# Antibody Fv substitutions against a sunflower protein kinase

The target is a non-specific serine/threonine protein kinase from Helianthus annuus, possibly a single domain of it.

Target sequence: MCKMGKMKKLLMIQNNFTGGLPENYASCTSLIRLRVKNNSLSGRVPFGIWSLPNLGITDLEMNQFEGQVGRNIGEAKSLAHLFLANNRFSGELPMEISNASSMVEIRLTSNLFSGEIPVILVA

Starting Fv, numbered sequentially along each chain: VH: QVQLVESGAEVKKPGSSVKVSCKASGGTFSKYIFSWVRQAPGQGPEWMGGISPSEGTTKYAPKFQGRVTITADDFAGTVYMELSSLRSEDTAMYYCAKIGGDYFFDYMDVWGKGTTVTVSS VL: QSVLTQPPSVSAAPGQKVTISCSGSSSNFKYNDVSWYQQLPGTAPKLLIYDDNKRPSGIPDRFSGSKSGTSATLGITGLQTGDEADYYCGTGMIWGTIQAVFGGGTKLTVL

Folding the sequences together gives this model.
């Protein structure tokens, strides 16, 4: 729960959580780190998660998430590490990912992505 | 509760390699993130890299990329650091440490006593 | 050029208060917590402060930490001769290659 906008880290690595990421996490602008790796989470990632302004690490690996990476990821100016491996993400990567100018590492392996790889722009 | 003990001091010639071990006891080895940090005489600590056995990931500081290899043996409860192409500026105290947080750049809450590697011709 | 800058030395009398500063970039400090380590002569570093201002079990409350903008501060009150040590700040870097970084250290002398 992002109570009073003060929660900076949401860390639930290697548990048995199920269901989706709660929609209200998409408004938790204080988050700097989101790590829910290795659970049984599913469904679509709330659209606002992709654009959280202070989030530096987004680690959703080893779950059952589906859907596409939101095009608003280009607004994620703090995002340096995007870890999505071992899920059910699909569709094309949005071209806007090139606008996430802090990006250092993207892990996408073992998903259902398709289409062209976006051209990486110099920051 | 967790205790870390590095292998004994070593004296090496330039151009050779050294492999230091760090035995961890107490707690659940596979859940920990380990770092290797060195400290040259009269200088501050310098992070070399780390390993997360449960995540299967390893990270290296740019200065050591290509020369350092960090591995873990879950069965033995031991972390290893191998540094190749040694030179005199690699003479230092080498520490293993356990991360208290959840990622490689987080604080180090348990440190080994350290072991000296001396590189001389 | 160290990412984190500390004064090389500070001193104060027994019973007094001292602060040790650690300068870093505002972007690094906004997104990464600061830790502080004490290194007594001939020993390994020991964690004093983590997550900017938290003490591990066994660290007395006369040690405190804070962070604002480009500066982090370790405060030590009620100075004791046993506090003579080197003090290092540490933080993370995520803008480029992930790494932990340490300051150059501050030698505390208790006069």
């Amino acid at each position: 729960m992002c109570k009073m906008g003060k929660m900076k880290k949401l860390l639930m690595i290697q548990n048995n959580f199920t269901g989706g990421l709660p929609e209200n996490y998409a408004s938790c602008t204080s988050l700097i780190r989101l790590r829910v790796k290795n659970n049984s989470l599913s469904g679509r990632v709330p659209f606002g998660i992709w654009s959280l302004p202070n989030l530096g690490i987004t680690d959703l690996e080893m779950n059952q998430f589906e859907g596409q990476v939101g095009r608003n990821i280009g607004e994620a100016k703090s995002l340096a590490h995007l870890f999505l491996a071992n899920n059910r993400f699909s569709g094309e990567l949005p071209m806007e990912i090139s606008n996430a100018s802090s990006m250092v590492e993207i892990r996408l392996t073992s998903n259902l992505f398709s289409g062209e790889i976006p051209v990486i722009l110099v920051a | 509760q967790v205790q870390l003990v590095e292998s004994g001091a070593e004296v090496k010639k330039p151009g050779s390699s050294v492999k230091v071990s760090c035995k961890a006891s107490g707690g659940t080895f596979s859940k920990y993130i380990f770092s290797w940090v060195r400290q040259a005489p009269g200088q501050g600590p310098e992070w070399m890299g780390g390993i997360s056995p449960s995540e299967g990931t390893t990270k290296y500081a740019p200065k050591f990329q290509g020369r350092v290899t960090i591995t873990a043996d879950d069965f033995a409860g031991t972390v290893y650091m191998e540094l190749s192409s040694l030179r005199s500026e690699d003479t230092a105290m080498y520490y293993c440490a356990k991360i208290g947080g959840d990622y490689f750049f987080d604080y180090m809450d348990v440190w080994g006593k350290g072991t000296t590697v001396t590189v001389s011709s | 050029q160290s990412v984190l800058t500390q004064p090389p030395s500070v001193s104060a009398a027994p019973g007094q208060k001292v602060t040790i500063s650690c300068s870093g970039s505002s972007s690094n400090f906004k997104y990464n917590d600061v830790s502080w380590y004490q290194q007594l002569p001939g020993t390994a570093p020991k964690l004093l402060i983590y997550d900017d201002n938290k003490r591990p079990s066994g660290i007395p409350d006369r040690f405190s930490g804070s962070k604002s903008g480009t500066s982090a501060t370790l405060g030590i009150t009620g100075l004791q001769t046993g506090d003579e040590a080197d003090y290092y700040c540490g933080t993370g870097m995520i803008w480029g290659t992930i790494q932990a970084v340490f300051g150059g250290g501050t030698k505390l002398t208790v006069l």

All structures and binding outcomes here come from computation, not from experiment.

## 1. Light K30->L

Light K30->L leaves predicted binding essentially unchanged. In CDR-L1, the lysine hydrogen-bonds to target N54, whereas the leucine makes no stable contact. That hydrogen bond therefore appears dispensable. The starting Fv remains the best design so far.

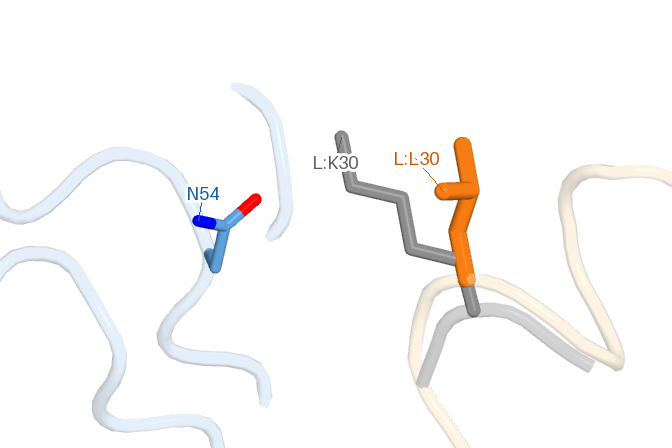
Light K30->L beside target N54, with the old side chain gray, the new one orange and target residues blue. The close-ups each come from a single predicted structure, whose polar contacts are dashed; the text goes by what most predictions agree on, which may be fewer bonds.

## 2. Light I98->H

With light I98->H, predicted binding is reduced. The CDR-L3 isoleucine rests against target H81. Histidine keeps that contact and adds target V104, while light I94 gains contact with target I57. These additions do not explain the decline, although a polar ring may suit the site less well than an aliphatic group. I98 stays.

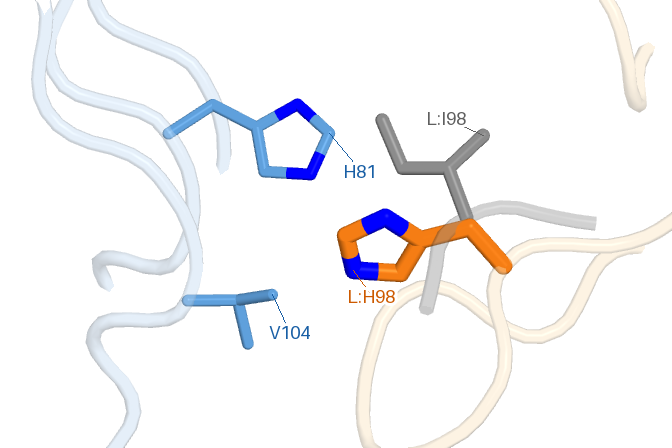
Light I98->H with target H81 and V104.

## 3. Heavy F105->M

Heavy F105->M improves predicted binding. In CDR-H3, phenylalanine lies against target R33 and I57, and methionine retains only R33. Heavy D102 gains contact with target I13, but heavy Y103 loses target I57, light I94 loses target A80, and light D33 loses its salt bridge to target K8.

The contacts offer no clear reason for the gain, though a flexible side chain may let the loop settle more easily. This mutant becomes the best design so far.

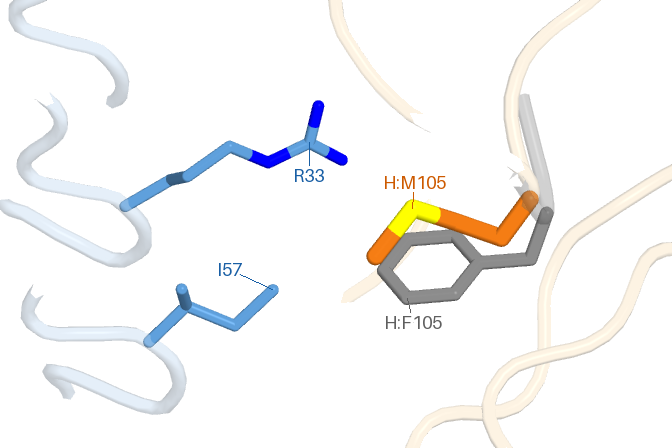
Heavy F105->M with target R33 and I57.

## 4. Light W95->H

Predicted binding is improved by light W95->H. The CDR-L3 tryptophan packs against target A80 and S102. Histidine gives up S102, keeps A80 and forms a hydrogen bond to the backbone of target S78. The smaller ring seems well placed to combine packing with a polar anchor on this loop. H95 is carried forward with heavy M105.

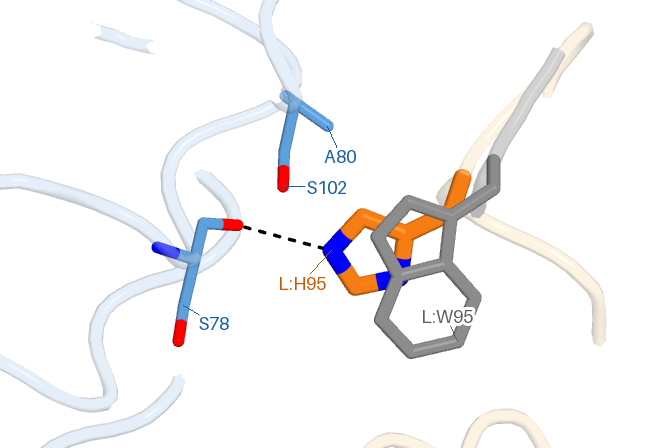
Light W95->H with target S78, A80 and S102.

## 5. Heavy S54->W + light K30->F

Heavy S54->W + light K30->F yields improved predicted binding. In CDR-H2, serine only hydrogen-bonds to target Q14. Tryptophan preserves a bond to Q14 and spreads over target I13, Q14, K37 and N38. At light position 30, phenylalanine trades the hydrogen bond to target N54 for packing against it.

The rings plausibly help by covering more loop surface, but neither substitution is tested alone, so their contributions cannot be separated. Both enter the best design so far.

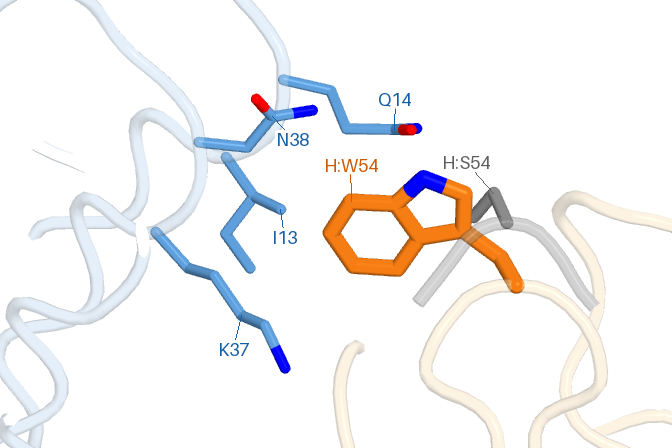
Heavy S54->W with target I13, Q14, K37 and N38.

## 6. Heavy S30->R

After heavy S30->R, predicted binding is about the same. Neither serine nor arginine engages the target consistently from this CDR-H1 position, so the added charge apparently finds no partner. The substitution is not kept.

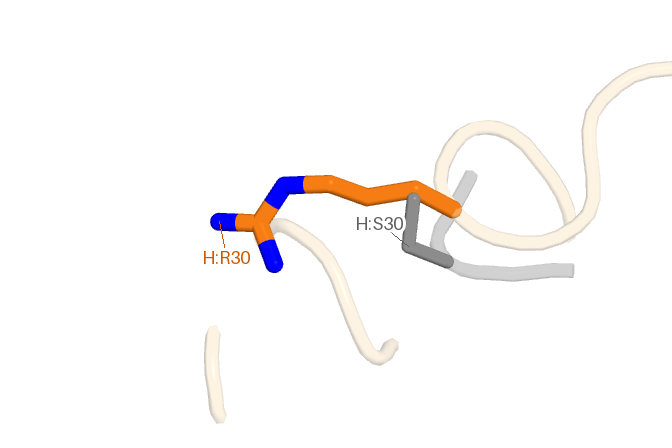
Heavy S30->R, with no target residue near enough to show.

## 7. Light T97->S

Light T97->S has no appreciable effect on predicted binding. This CDR-L3 position lacks a persistent target contact with either residue, which probably explains why losing a methyl group matters little. T97 is retained.

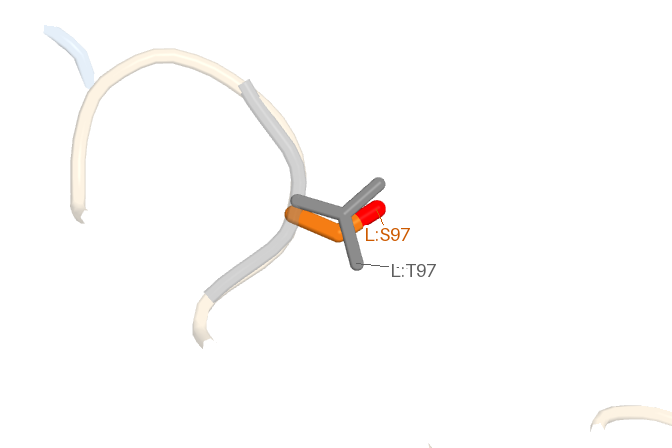
Light T97->S, with no target residue in drawing range.

## 8. Heavy Y103->K + light G96->N

Predicted binding is greatly reduced for heavy Y103->K + light G96->N. In the best design so far, the CDR-H3 tyrosine lies across target R35, I57 and F83. Lysine keeps only I57 and brings a positive charge near target R33. In CDR-L3, glycine grazes target H81 and V104, while asparagine holds no lasting contact. Light D51 gains a salt bridge to target K9.

Lost aromatic packing and charge repulsion are plausible causes, but replacing the flexible glycine may also contribute. Both substitutions are discarded.

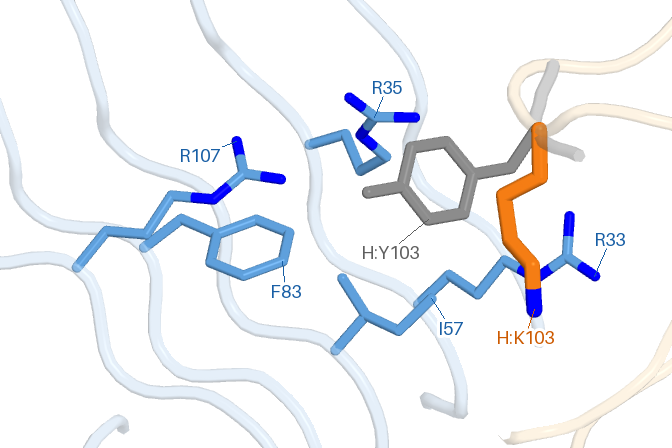
Heavy Y103->K with target R33, R35, I57, F83 and R107.

## 9. Heavy E55->T + heavy Y103->S

Heavy E55->T + heavy Y103->S sharply reduces predicted binding. E55, in CDR-H2, forms a salt bridge with target R35 and leans on target K37. Threonine lacks its charge, and serine lacks the ring that Y103 lays over target R35, I57 and F83.

The mutant cannot be placed reliably on the target, so its contacts are unknown. Both mutants lacking Y103 fare poorly, which suggests the ring matters, but each carries a second change. E55 and Y103 stay.

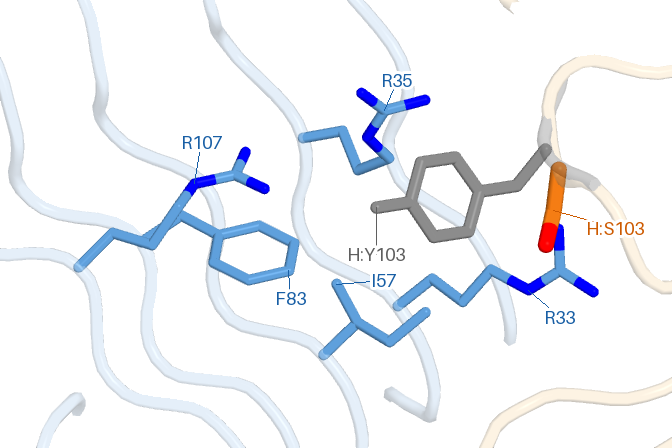
Heavy Y103->S, with the mutant overlaid on the earlier design's pose, near target R33, R35, I57, F83 and R107.

## 10. Heavy D102->Y

Heavy D102->Y results in reduced predicted binding. The CDR-H3 aspartate forms salt bridges with target R33 and R35, makes a backbone hydrogen bond with R35 and touches target L11. Tyrosine retains only L11. Heavy M105 picks up contact with target R33, but heavy Y103 loses target F83 and light Y31 no longer packs against target S78.

A neutral ring seems a poor replacement for a carboxylate facing these arginines. D102 is kept.

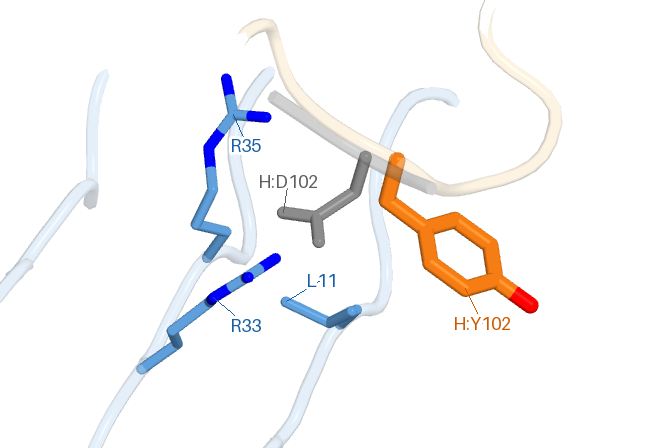
Heavy D102->Y with target L11, R33 and R35.

## 11. Light Y31->E

With light Y31->E, predicted binding is strongly reduced. The CDR-L1 tyrosine packs against target I32 and S78 and hydrogen-bonds to S78. Glutamate merely brushes I32, and neighboring light F30 loses target N54.

Light N32 gains a hydrogen bond to target R33 and light D51 a salt bridge to target K9, while light K67 approaches the similarly charged target K8. The new bonds apparently cannot make up for the missing ring. The mutant is set aside.

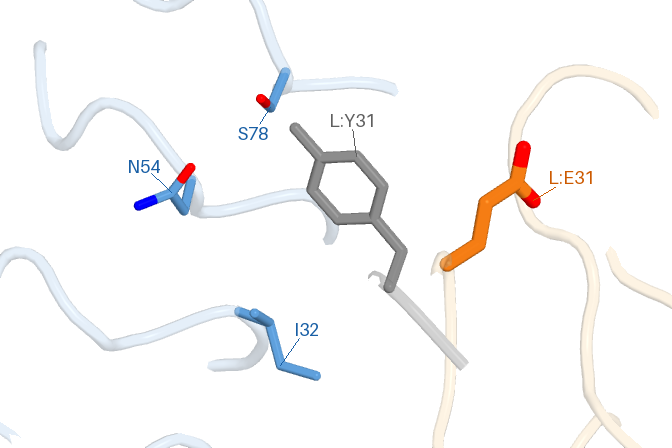
Light Y31->E with target I32, N54 and S78.

## 12. Light Y31->T

Light Y31->T reduces predicted binding. Threonine has a hydroxyl but seems too short to reach target S78 as tyrosine does, and it only skims target I32. Light H95 loses its bond to the target S78 backbone, and heavy W54 loses target N38.

Light D51 and D52 form salt bridges with target K9 and K8, respectively, although light K67 again nears K8. The best design so far stands.

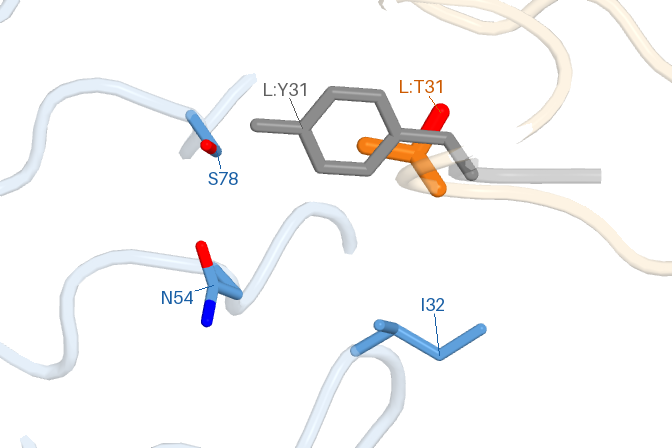
Light Y31->T with target I32, N54 and S78.

## 13. Light Y31->V

A large reduction in predicted binding follows light Y31->V. Valine makes only glancing contact with target I32 and N54 and none with target S78. Acidic, small polar and small hydrophobic replacements all fall short, suggesting that the site needs tyrosine's combination of reach, ring and hydroxyl. Y31 stays.

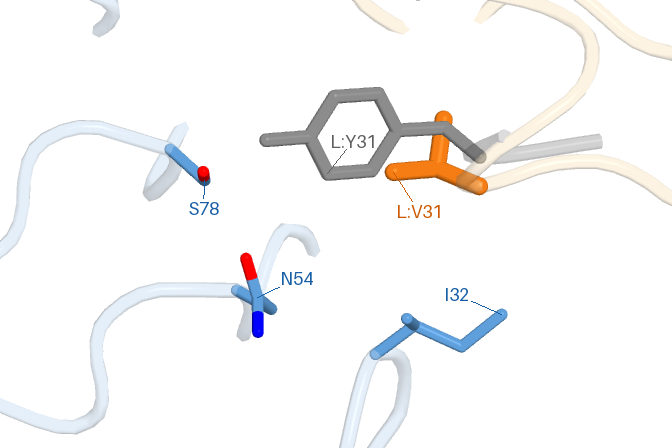
Light Y31->V with target I32, N54 and S78.

## 14. Heavy D106->N

Predicted binding is greatly reduced by heavy D106->N. The CDR-H3 aspartate forms a salt bridge with target R33, whereas asparagine has no stable partner. Because the side chains are similar in size, the lost charge is the likely cause.

The surrounding interface also shifts. Heavy F104 gains a backbone hydrogen bond with target R33. Heavy E55 pairs with target R107 but nears the acidic target E61, and heavy K59 moves away from R107. Heavy W54 loses target N38, and heavy D102 loses target L11. D106 is retained.

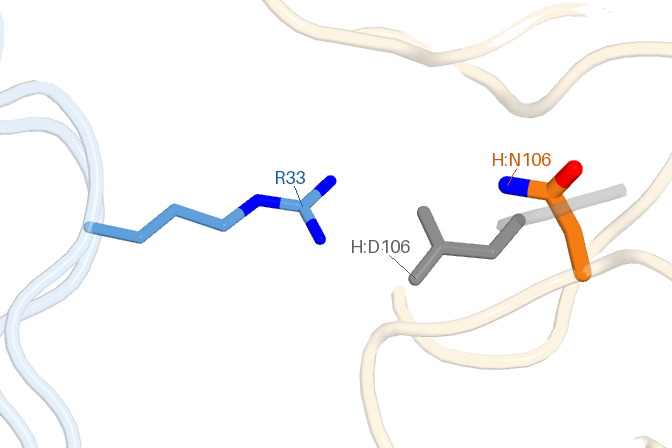
Heavy D106->N with target R33.

## Final design

The best design overall is mutant 5, which carries heavy S54->W + heavy F105->M + light K30->F + light W95->H. Its predicted binding is greatly improved over the start, and its interface is modelled with confidence.

Final Fv: VH: QVQLVESGAEVKKPGSSVKVSCKASGGTFSKYIFSWVRQAPGQGPEWMGGISPWEGTTKYAPKFQGRVTITADDFAGTVYMELSSLRSEDTAMYYCAKIGGDYFMDYMDVWGKGTTVTVSS VL: QSVLTQPPSVSAAPGQKVTISCSGSSSNFFYNDVSWYQQLPGTAPKLLIYDDNKRPSGIPDRFSGSKSGTSATLGITGLQTGDEADYYCGTGMIHGTIQAVFGGGTKLTVL

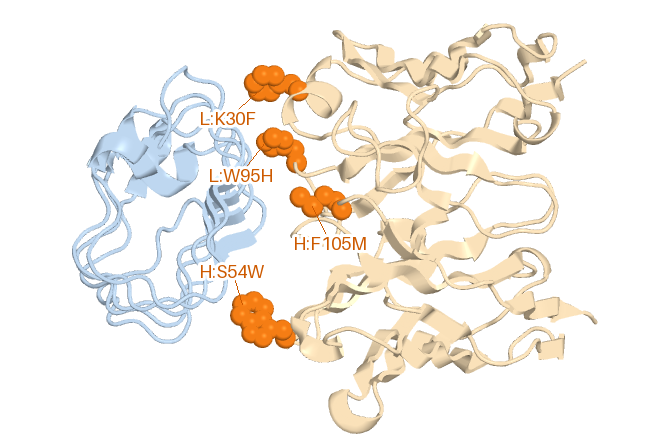
The final complex, with the target pale blue, the binder pale orange and side chains that differ from the start as orange spheres.

## What the predictions favor

The predictions favor acidic side chains facing the target's strand arginines, with heavy D102 pairing with R33 and R35, and heavy D106 with R33. Further salt bridges, not tested individually, join heavy E55 to target R35, heavy K59 to target E105 and light D33 to target K9.

Around these charges, rings are favored. Light Y31 covers target I32 and S78, and light H95 bonds to the S78 backbone. Evidence from paired substitutions also supports heavy Y103 over target R35, I57 and F83, heavy W54 on the loops bearing target Q14 and K37, and light F30 against target N54. Bulk is not always preferred, since methionine outperforms phenylalanine at heavy 105, and isoleucine outperforms histidine at light 98, beside target H81.

The predictions argue against neutralizing heavy D102 or D106, shortening light Y31 and, less certainly, replacing heavy Y103 or placing a positive charge near target R33. The changes tried away from the interface, at heavy 30 and light 97, offer no predicted benefit.